The target is an ASCH domain-containing protein from Furfurilactobacillus.

Target sequence: MKQTSTTVKKFWQAYCQSIGRQLPQPDAWSFGMTTSMANELADLVVKSKKTATTSAFIEGEAVTQVGDYDIILNGDNQPVAIIQNVVSEIMPYQQVSAEHAYHEGEGDRTLAYWRRVHEAFFREEGAQDHYQFSNQLLMSCEVFELRATQASLADNLEANE

Starting nanobody, numbered sequentially along the chain: QVQLQQSGGGLVQAGGSLRLSCAASGRRSRIKVIGWFRQAPGKEREFVGGIERLGGRTTYADSVRGRFTISRDDAKATVYLQMNSLKPEDTAVYYCATANFMEYLQDVDGINIWGQGTQVTVSS

Folding the sequences together gives this model.
Amino acid sequence: MKQTSTTVKKFWQAYCQSIGRQLPQPDAWSFGMTTSMANELADLVVKSKKTATTSAFIEGEAVTQVGDYDIILNGDNQPVAIIQNVVSEIMPYQQVSAEHAYHEGEGDRTLAYWRRVHEAFFREEGAQDHYQFSNQLLMSCEVFELRATQASLADNLEANE
Amino acid sequence: QVQLQQSGGGLVQAGGSLRLSCAASGRRSRIKVIGWFRQAPGKEREFVGGIERLGGRTTYADSVRGRFTISRDDAKATVYLQMNSLKPEDTAVYYCATANFMEYLQDVDGINIWGQGTQVTVSS
Repeated sequence: MKQTSTTVKKFWQAYCQSIGRQLPQPDAWSFGMTTSMANELADLVVKSKKTATTSAFIEGEAVTQVGDYDIILNGDNQPVAIIQNVVSEIMPYQQVSAEHAYHEGEGDRTLAYWRRVHEAFFREEGAQDHYQFSNQLLMSCEVFELRATQASLADNLEANE
Repeated sequence: QVQLQQSGGGLVQAGGSLRLSCAASGRRSRIKVIGWFRQAPGKEREFVGGIERLGGRTTYADSVRGRFTISRDDAKATVYLQMNSLKPEDTAVYYCATANFMEYLQDVDGINIWGQGTQVTVSS
């Protein structure tokens, strides 16, 4: 049995009302490993500066498919965005492009910055999750579109209160 | 989609031990913190303890510190709650749950996903 917060449930319902469809509620989660990073990355999503993300590809684990929704939480555990996947590609780490790094929206948005931060992250995650980082490590590279924010759903959220 | 499947539980004599399991499935990158909660009859659901998936840092409620231990098996994506020196007041439905950050485990309303619950009954 899966339960979610009332705030997340209301946020998703407001979106469903805005599109005139009832859809299954997707997972709600945050980018980043600290509350500060979660706030920063969620803000980038809301501002449409972050439209991409990268994770290690783990054989046997579920992979985001085109059309999948996600609810993005900020560092205060509040839902702030609904995104929908439009690209899902698997590629070696060394093939992640400067364009993809730019759309992840972090730091100066350069590939050099992206590689510095993400290599450190994947080395640490790999030690815990039984994989070894290398330039050949397969990445799940996702592109998404922003479908809704707190602001875009404000009328529906107020009406449902 | 992240899902949590619980197992273990049952009836045990006071002073005994039980181990509960919480197996996670779905997107591993979405599972950052796993916590344990319990709800005794007629009471609010309360925090028991939690563990960060990366790094393995643990925290415990004062009422169980020294008696309960949380551990993990990363290969099985499973978290365990080892309960020792059980008392009748430990009788409750035990839930595992996910949260984005450790600090949210102390607030039931900050939980993202709950497991289905498992009954633990400690007889005198």

All structures and binding outcomes here are computed predictions, not measurements.

The first variant makes two changes in the nanobody's CDR1, Arg27→Tyr and Arg30→Leu, and is inferior to the start by the score. Arg27 hydrogen-bonds to target Thr64 and forms a salt bridge with Glu142, whereas tyrosine only grazes Ala62. Leu30 stays against target Trp29 and meets Asp27, but cannot keep the salt bridge to Asp70. Removing both positive charges from this acidic surface probably costs more than the leucine returns.

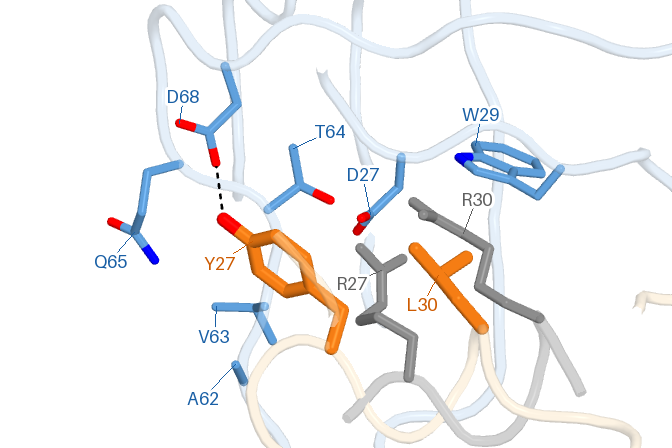
Arg27→Tyr and Arg30→Leu near target Asp27, Trp29, Ala62 and Thr64, with old side chains in gray, new ones in orange and target residues in blue. The close-ups each come from a single predicted structure, whose polar contacts are dashed; the text goes by what most predictions agree on, which may be fewer bonds.

Pairing Arg27→Thr with Arg30→Leu gives a large predicted loss against the start. The same salt bridges disappear, and threonine just brushes target Ala62. Only position 27 differs from the previous variant, so threonine suits it less than tyrosine here, though their similar contacts do not show why.

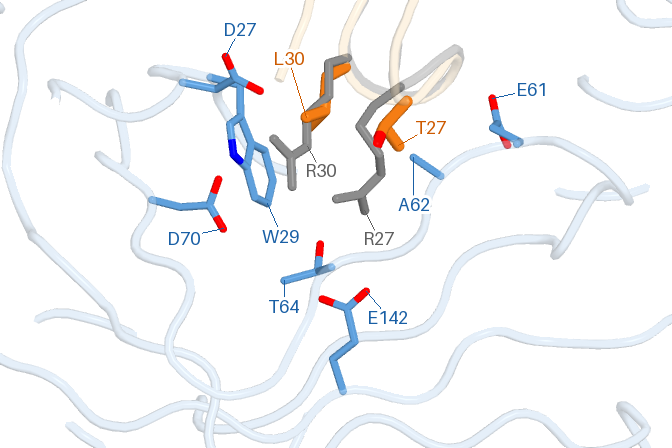
Arg27→Thr and Arg30→Leu among target Trp29, Ala62, Thr64, Asp70 and Glu142.

Arg27→Glu with Tyr104→Asp, in CDR3, is computed to be unfavorable. Glu27 still hydrogen-bonds to target Thr64, but trades a salt bridge for likely repulsion from target Asp27 and Asp68. Tyr104 lies along the target's Gly75–Asn77 loop and bonds to its backbone, while the short aspartate manages only a hydrogen bond to Asn77. Either change could be responsible.

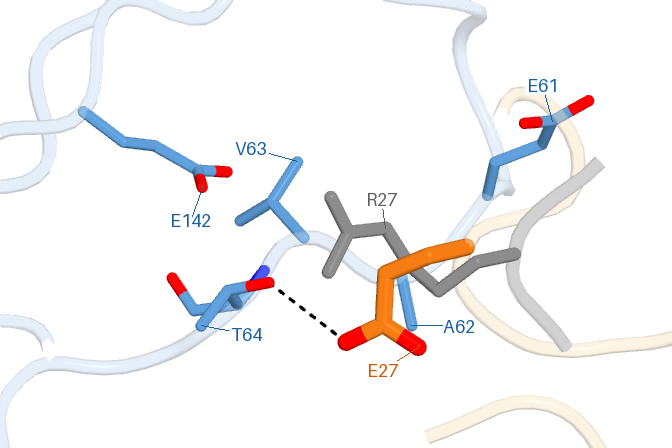
Arg27→Glu beside target Val63, Thr64 and Glu142.

Next come Gly26→Leu and Arg30→Gln, a predicted loss. Gly26 sits lightly against target Glu61 and Ala62, and leucine finds no lasting contact in its place. Gln30 keeps target Trp29 but gives up the Asp70 salt bridge. The nanobody's Lys32 also loses hydrogen bonds to target Ser30 and Gly32, so the effect seems to spread along CDR1.

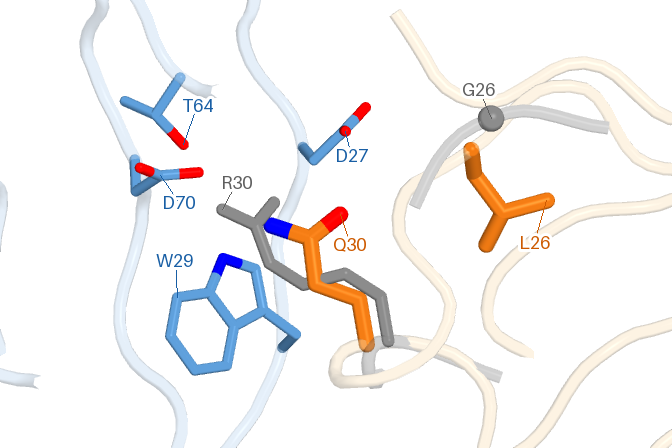
Gly26→Leu and Arg30→Gln with target Asp27, Trp29, Thr64 and Asp70.

With Arg30→Asn and Asn112→Trp, the design is far inferior by the score. Asn30 also retains target Trp29 without the Asp70 salt bridge, and Lys32 again lets go of target Ser30. In CDR3, Trp112 rests against target Thr4 and Ser5, where asparagine made only glancing contacts. That extra surface does not rescue the pair, and the contacts leave the size of the loss unexplained.

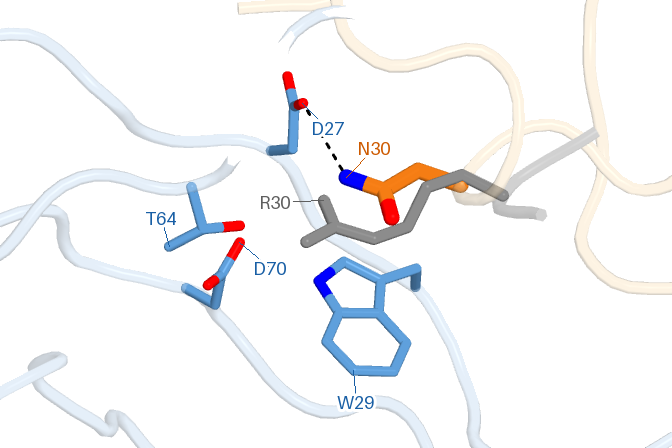
Arg30→Asn near target Trp29 and Asp70.

Arg27→Leu together with Gly110→Arg comes out as a predicted loss. Leu27 replaces arginine's side-chain bonds with a backbone hydrogen bond to target Ala62. Arg110 keeps glycine's backbone bond to target Asn77 and leans on that residue too. The nanobody shifts, however, breaking the salt bridges from Arg28 to target Glu61 and from Arg30 to target Asp70. Arg28 finds new partners, but they apparently do not compensate.

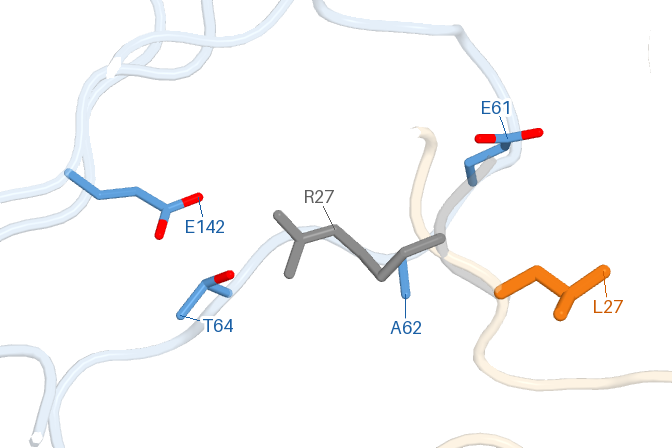
Arg27→Leu beside target Glu61, Ala62, Thr64 and Glu142.

Two CDR3 changes, Phe101→Ile and Asn112→Asp, are computed to be unfavorable. The Phe101 ring covers target Met33, Thr34, Thr35 and Ala38, where a loop runs into a helix. Isoleucine is also hydrophobic but scarcely reaches Thr35, which suggests that size and shape matter here. Asp112 makes little contact, and the nanobody moves, pulling its Gln1 and Val2 off target Asp27.

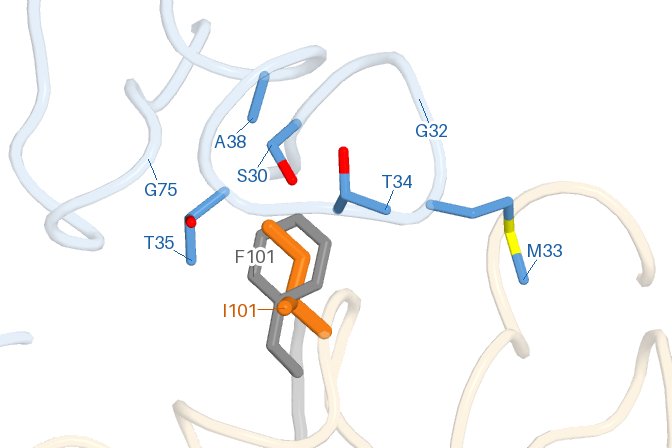
Phe101→Ile at target Met33, Thr34, Thr35 and Ala38.

Changing Arg28→Asn and Arg30→Gly leaves the design inferior by the score. Arg28 holds target Glu61 through a salt bridge and a backbone hydrogen bond, while asparagine merely skims it. Glycine has no side chain to lay against target Trp29. The nanobody's Arg27 switches from target Glu142 to the vacated Asp70, but two useful contacts have largely gone, a plausible source of the loss.

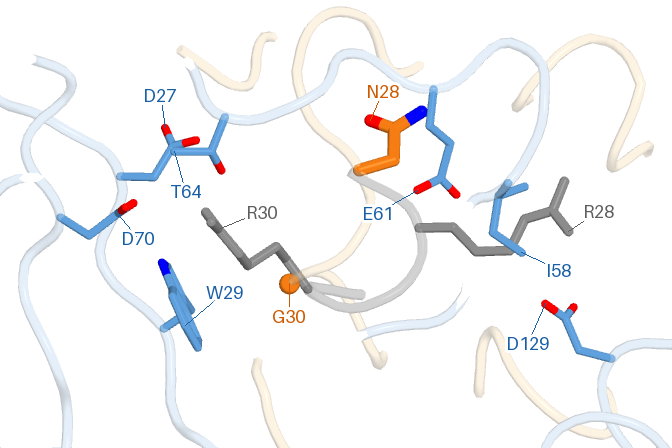
Arg28→Asn and Arg30→Gly around target Trp29, Glu61 and Asp70.

The combination of Arg27→Lys and Lys32→Ile brings a predicted loss. Lys27 preserves the charge and the hydrogen bond to target Thr64, but not the Glu142 salt bridge, perhaps for lack of arginine's reach. Ile32 exchanges hydrogen bonds to target Ser30 and Gly32 for nonpolar contact with Met33. Both positions give up polar interactions, so neither can be singled out. The starting design is still the current lead.

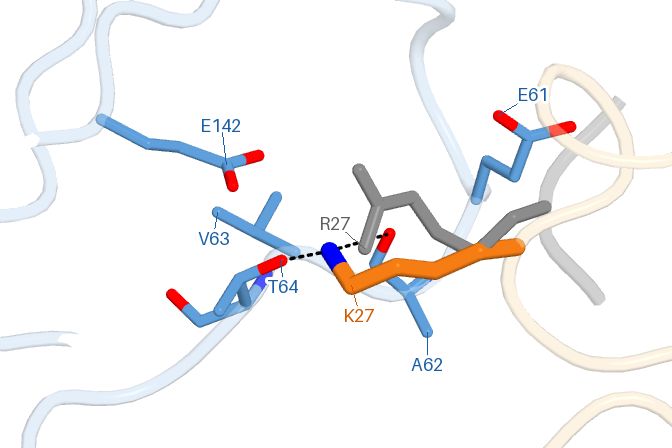
Arg27→Lys next to target Val63, Thr64 and Glu142.

Arg28→Thr and Arg30→His are computed to be favorable, and this variant becomes the current lead. Thr28 hydrogen-bonds to target Glu61, His30 lies against target Trp29, and Arg27 moves its salt bridge from target Glu142 to Asp70. In CDR3, Tyr104 and Asp109 pick up target Met1 and Gln3. Arg27 made the same switch in the Asn28/Gly30 variant, so that alone is not enough. The likely difference is that threonine and histidine keep hold of Glu61 and Trp29, even without the arginines' salt bridges.

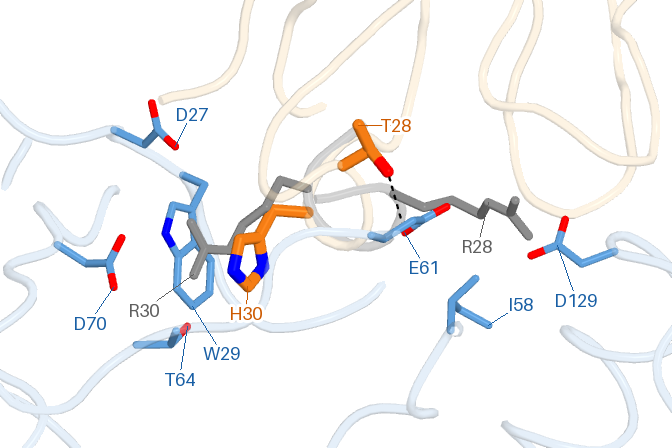
Arg28→Thr and Arg30→His around target Trp29, Glu61 and Asp70.

On this background, His30→Arg with Leu54→Ile in CDR2 is a predicted loss. The restored arginine keeps target Trp29, bonds to Thr64 and forms salt bridges with Asp70 and Glu142. Ile54 touches the same target residues as leucine: Met33, Glu124, Glu125 and Gln128. The contacts look richer and do not explain the outcome, a reminder that more salt bridges need not mean better predicted binding.

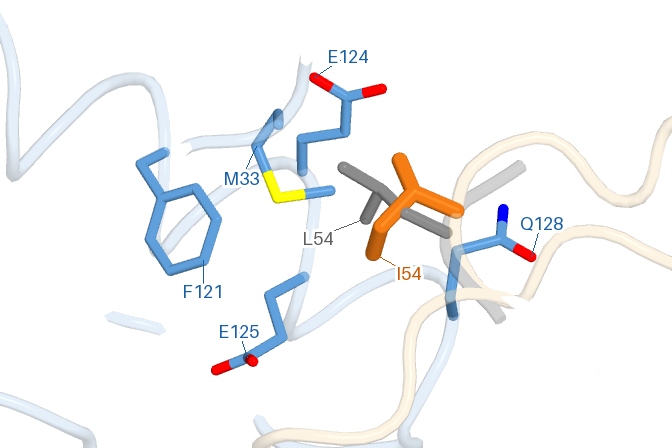
Leu54→Ile against target Met33, Glu124, Glu125 and Gln128.

A variant carrying Thr28→Ser and Gly55→Asp is far inferior to the current lead by the score. Ser28 still hydrogen-bonds to target Glu61. In CDR2, though, Gly55's backbone bond to target Gln128 vanishes, and aspartate makes no stable contact. A negative charge near a helix bearing Glu124, Glu125 and Asp129 is a reasonable suspect, although it is not tested alone. The nanobody's Arg27 also leaves target Asp70 for Glu142, and Phe101 slips off target Met33.

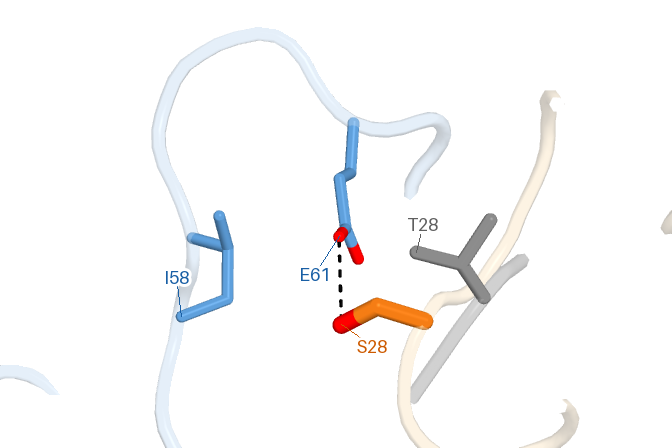
Thr28→Ser near target Ile58 and Glu61.

Phe101→Lys and Val108→Ala, both in CDR3, produce a large predicted loss. Lysine offers a hydrogen bond to target Thr35 in place of the ring's broad coverage from Met33 to Ala38. The nanobody's Asp109 also detaches from target Gln3 and Thr4. Position 108 has no persistent target contact with either residue, so the missing ring is the likelier cause, though an effect of alanine on loop shape cannot be excluded.

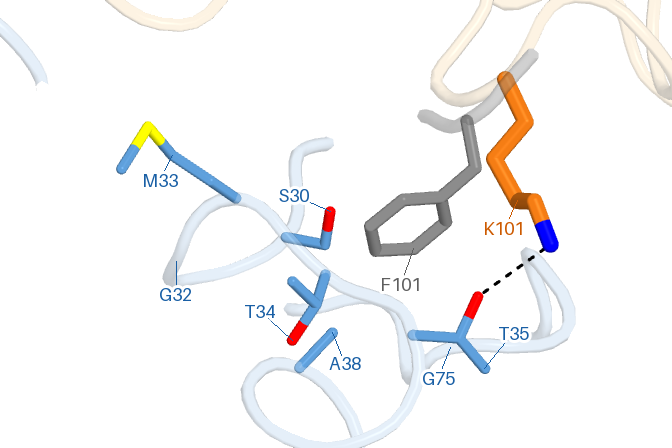
Phe101→Lys at target Met33, Thr34, Thr35 and Ala38.

Leu54→Gln plus Ile111→Val leaves the score essentially unchanged, and the current lead stays. Gln54 keeps target Met33 but loses leucine's contacts with the helix at Glu124, Glu125 and Gln128. Val111 in CDR3, like isoleucine, only brushes target Thr4 and Ser5. Unless the changes offset each other, position 54 seems able to spare those helix contacts.

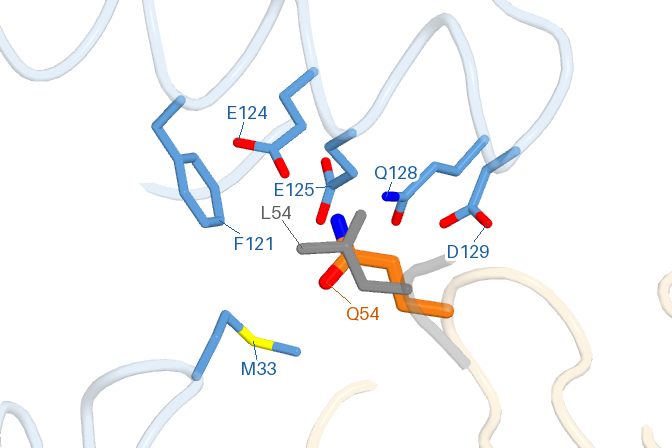
Leu54→Gln between target Met33 and Glu124, Glu125 and Gln128.

Ser29→His in CDR1 and Arg57→Ser in CDR2 yield a predicted gain, and both are carried into the current lead. His29 grazes target Glu61, as serine did, and now Ser55 as well. Position 57 has no lasting target contact before or after. Meanwhile the nanobody's Arg27 gains a hydrogen bond to the backbone of target Tyr69, and Tyr104 leaves target Met1. CDR1 may be slightly better seated, but these small differences do not clearly account for the gain.

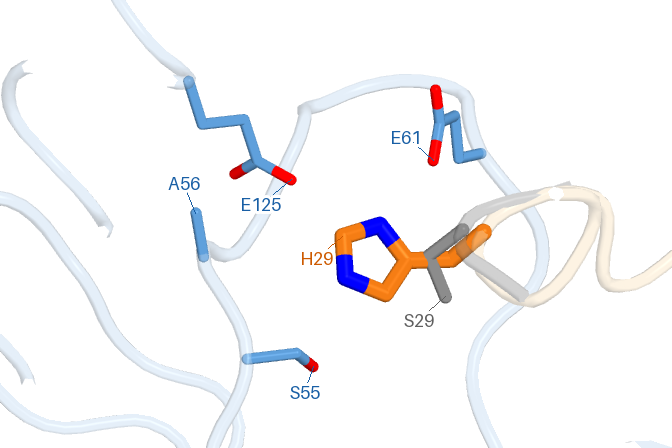
Ser29→His near target Ser55 and Glu61.

With Asn100→Gln and Asn112→Thr in CDR3, the prediction is about level with the current lead, which is kept. Asn100 hydrogen-bonds to target Ser30 and the Asn74 backbone, and rests on Leu73. The longer glutamine keeps Ser30 and exchanges the others for Trp29, apparently an even trade. Thr112 remains at the fringe, near target Thr4 and Leu73.

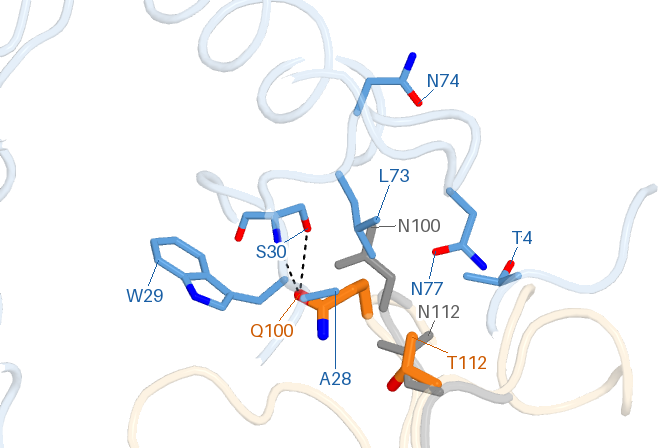
Asn100→Gln and Asn112→Thr among target Thr4, Trp29, Ser30, Leu73 and Asn74.

Phe101→Gly with Asn112→Asp is computed to be unfavorable. Glycine leaves the target's Met33–Ala38 patch without its ring, and Asp112 has only faint contact with target Thr4 and Ala28. The nanobody's Arg27 and Lys32 also lose hydrogen bonds to target Tyr69 and Ser30. Asp112 could contribute, but the pattern fits the isoleucine and lysine variants: each removes the coverage that Phe101 provides.

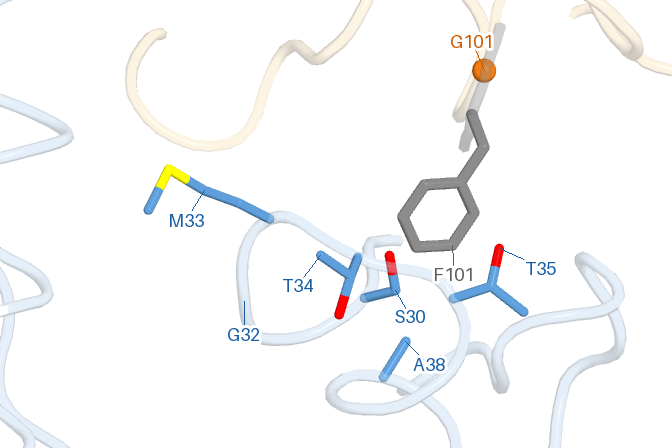
Phe101→Gly at target Met33, Thr34, Thr35 and Ala38.

The best design overall carries Arg28→Thr, Ser29→His, Arg30→His and Arg57→Ser. It is far superior to the start by the score, and its interface is predicted with confidence.

Final sequence: QVQLQQSGGGLVQAGGSLRLSCAASGRTHHIKVIGWFRQAPGKEREFVGGIERLGGSTTYADSVRGRFTISRDDAKATVYLQMNSLKPEDTAVYYCATANFMEYLQDVDGINIWGQGTQVTVSS

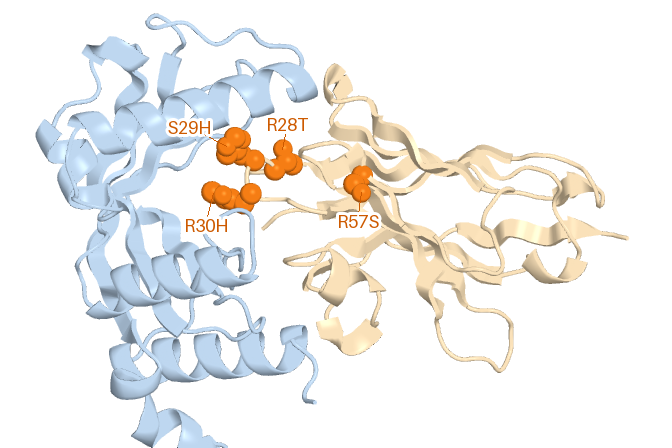
The whole final complex, with the target in pale blue, the nanobody in pale orange and side chains that differ from the start as orange spheres.

For this target, the predictions favor two anchors on the binder: arginine at 27, reaching target Thr64, Tyr69 and Asp70, and phenylalanine at 101, covering target Met33 to Ala38. Every variant replacing either is a predicted loss, though always alongside a second change. Next to Arg27, the favored CDR1 has a small hydrogen-bonding threonine at 28 near target Glu61, histidine at 29, and a histidine ring at 30 against target Trp29, together with serine at 57 in CDR2. These residues arrived in pairs, so their individual shares are unknown.

The modelled interface also relies on the binder's Lys32 and an amide at 100 bonding to target Ser30, and on Tyr104 and the Gly110 backbone along the target's Gly75–Asn77 loop. The binder's Arg53 and Arg72 meet the acidic helix at target Asp129, and its Asp109 meets target Gln3 and Thr4, though none of these is varied. Position 54 appears to accept leucine or glutamine against target Met33, and 111 and 112 seem to tolerate modest changes.

The predictions argue against acidic residues at binder positions 27, 55 and 104, against smaller or charged replacements for Phe101, and against stripping the CDR1 side chains that face target Trp29 and Glu61. They also give no reason to crowd CDR1 with arginines simply because the target surface is acidic.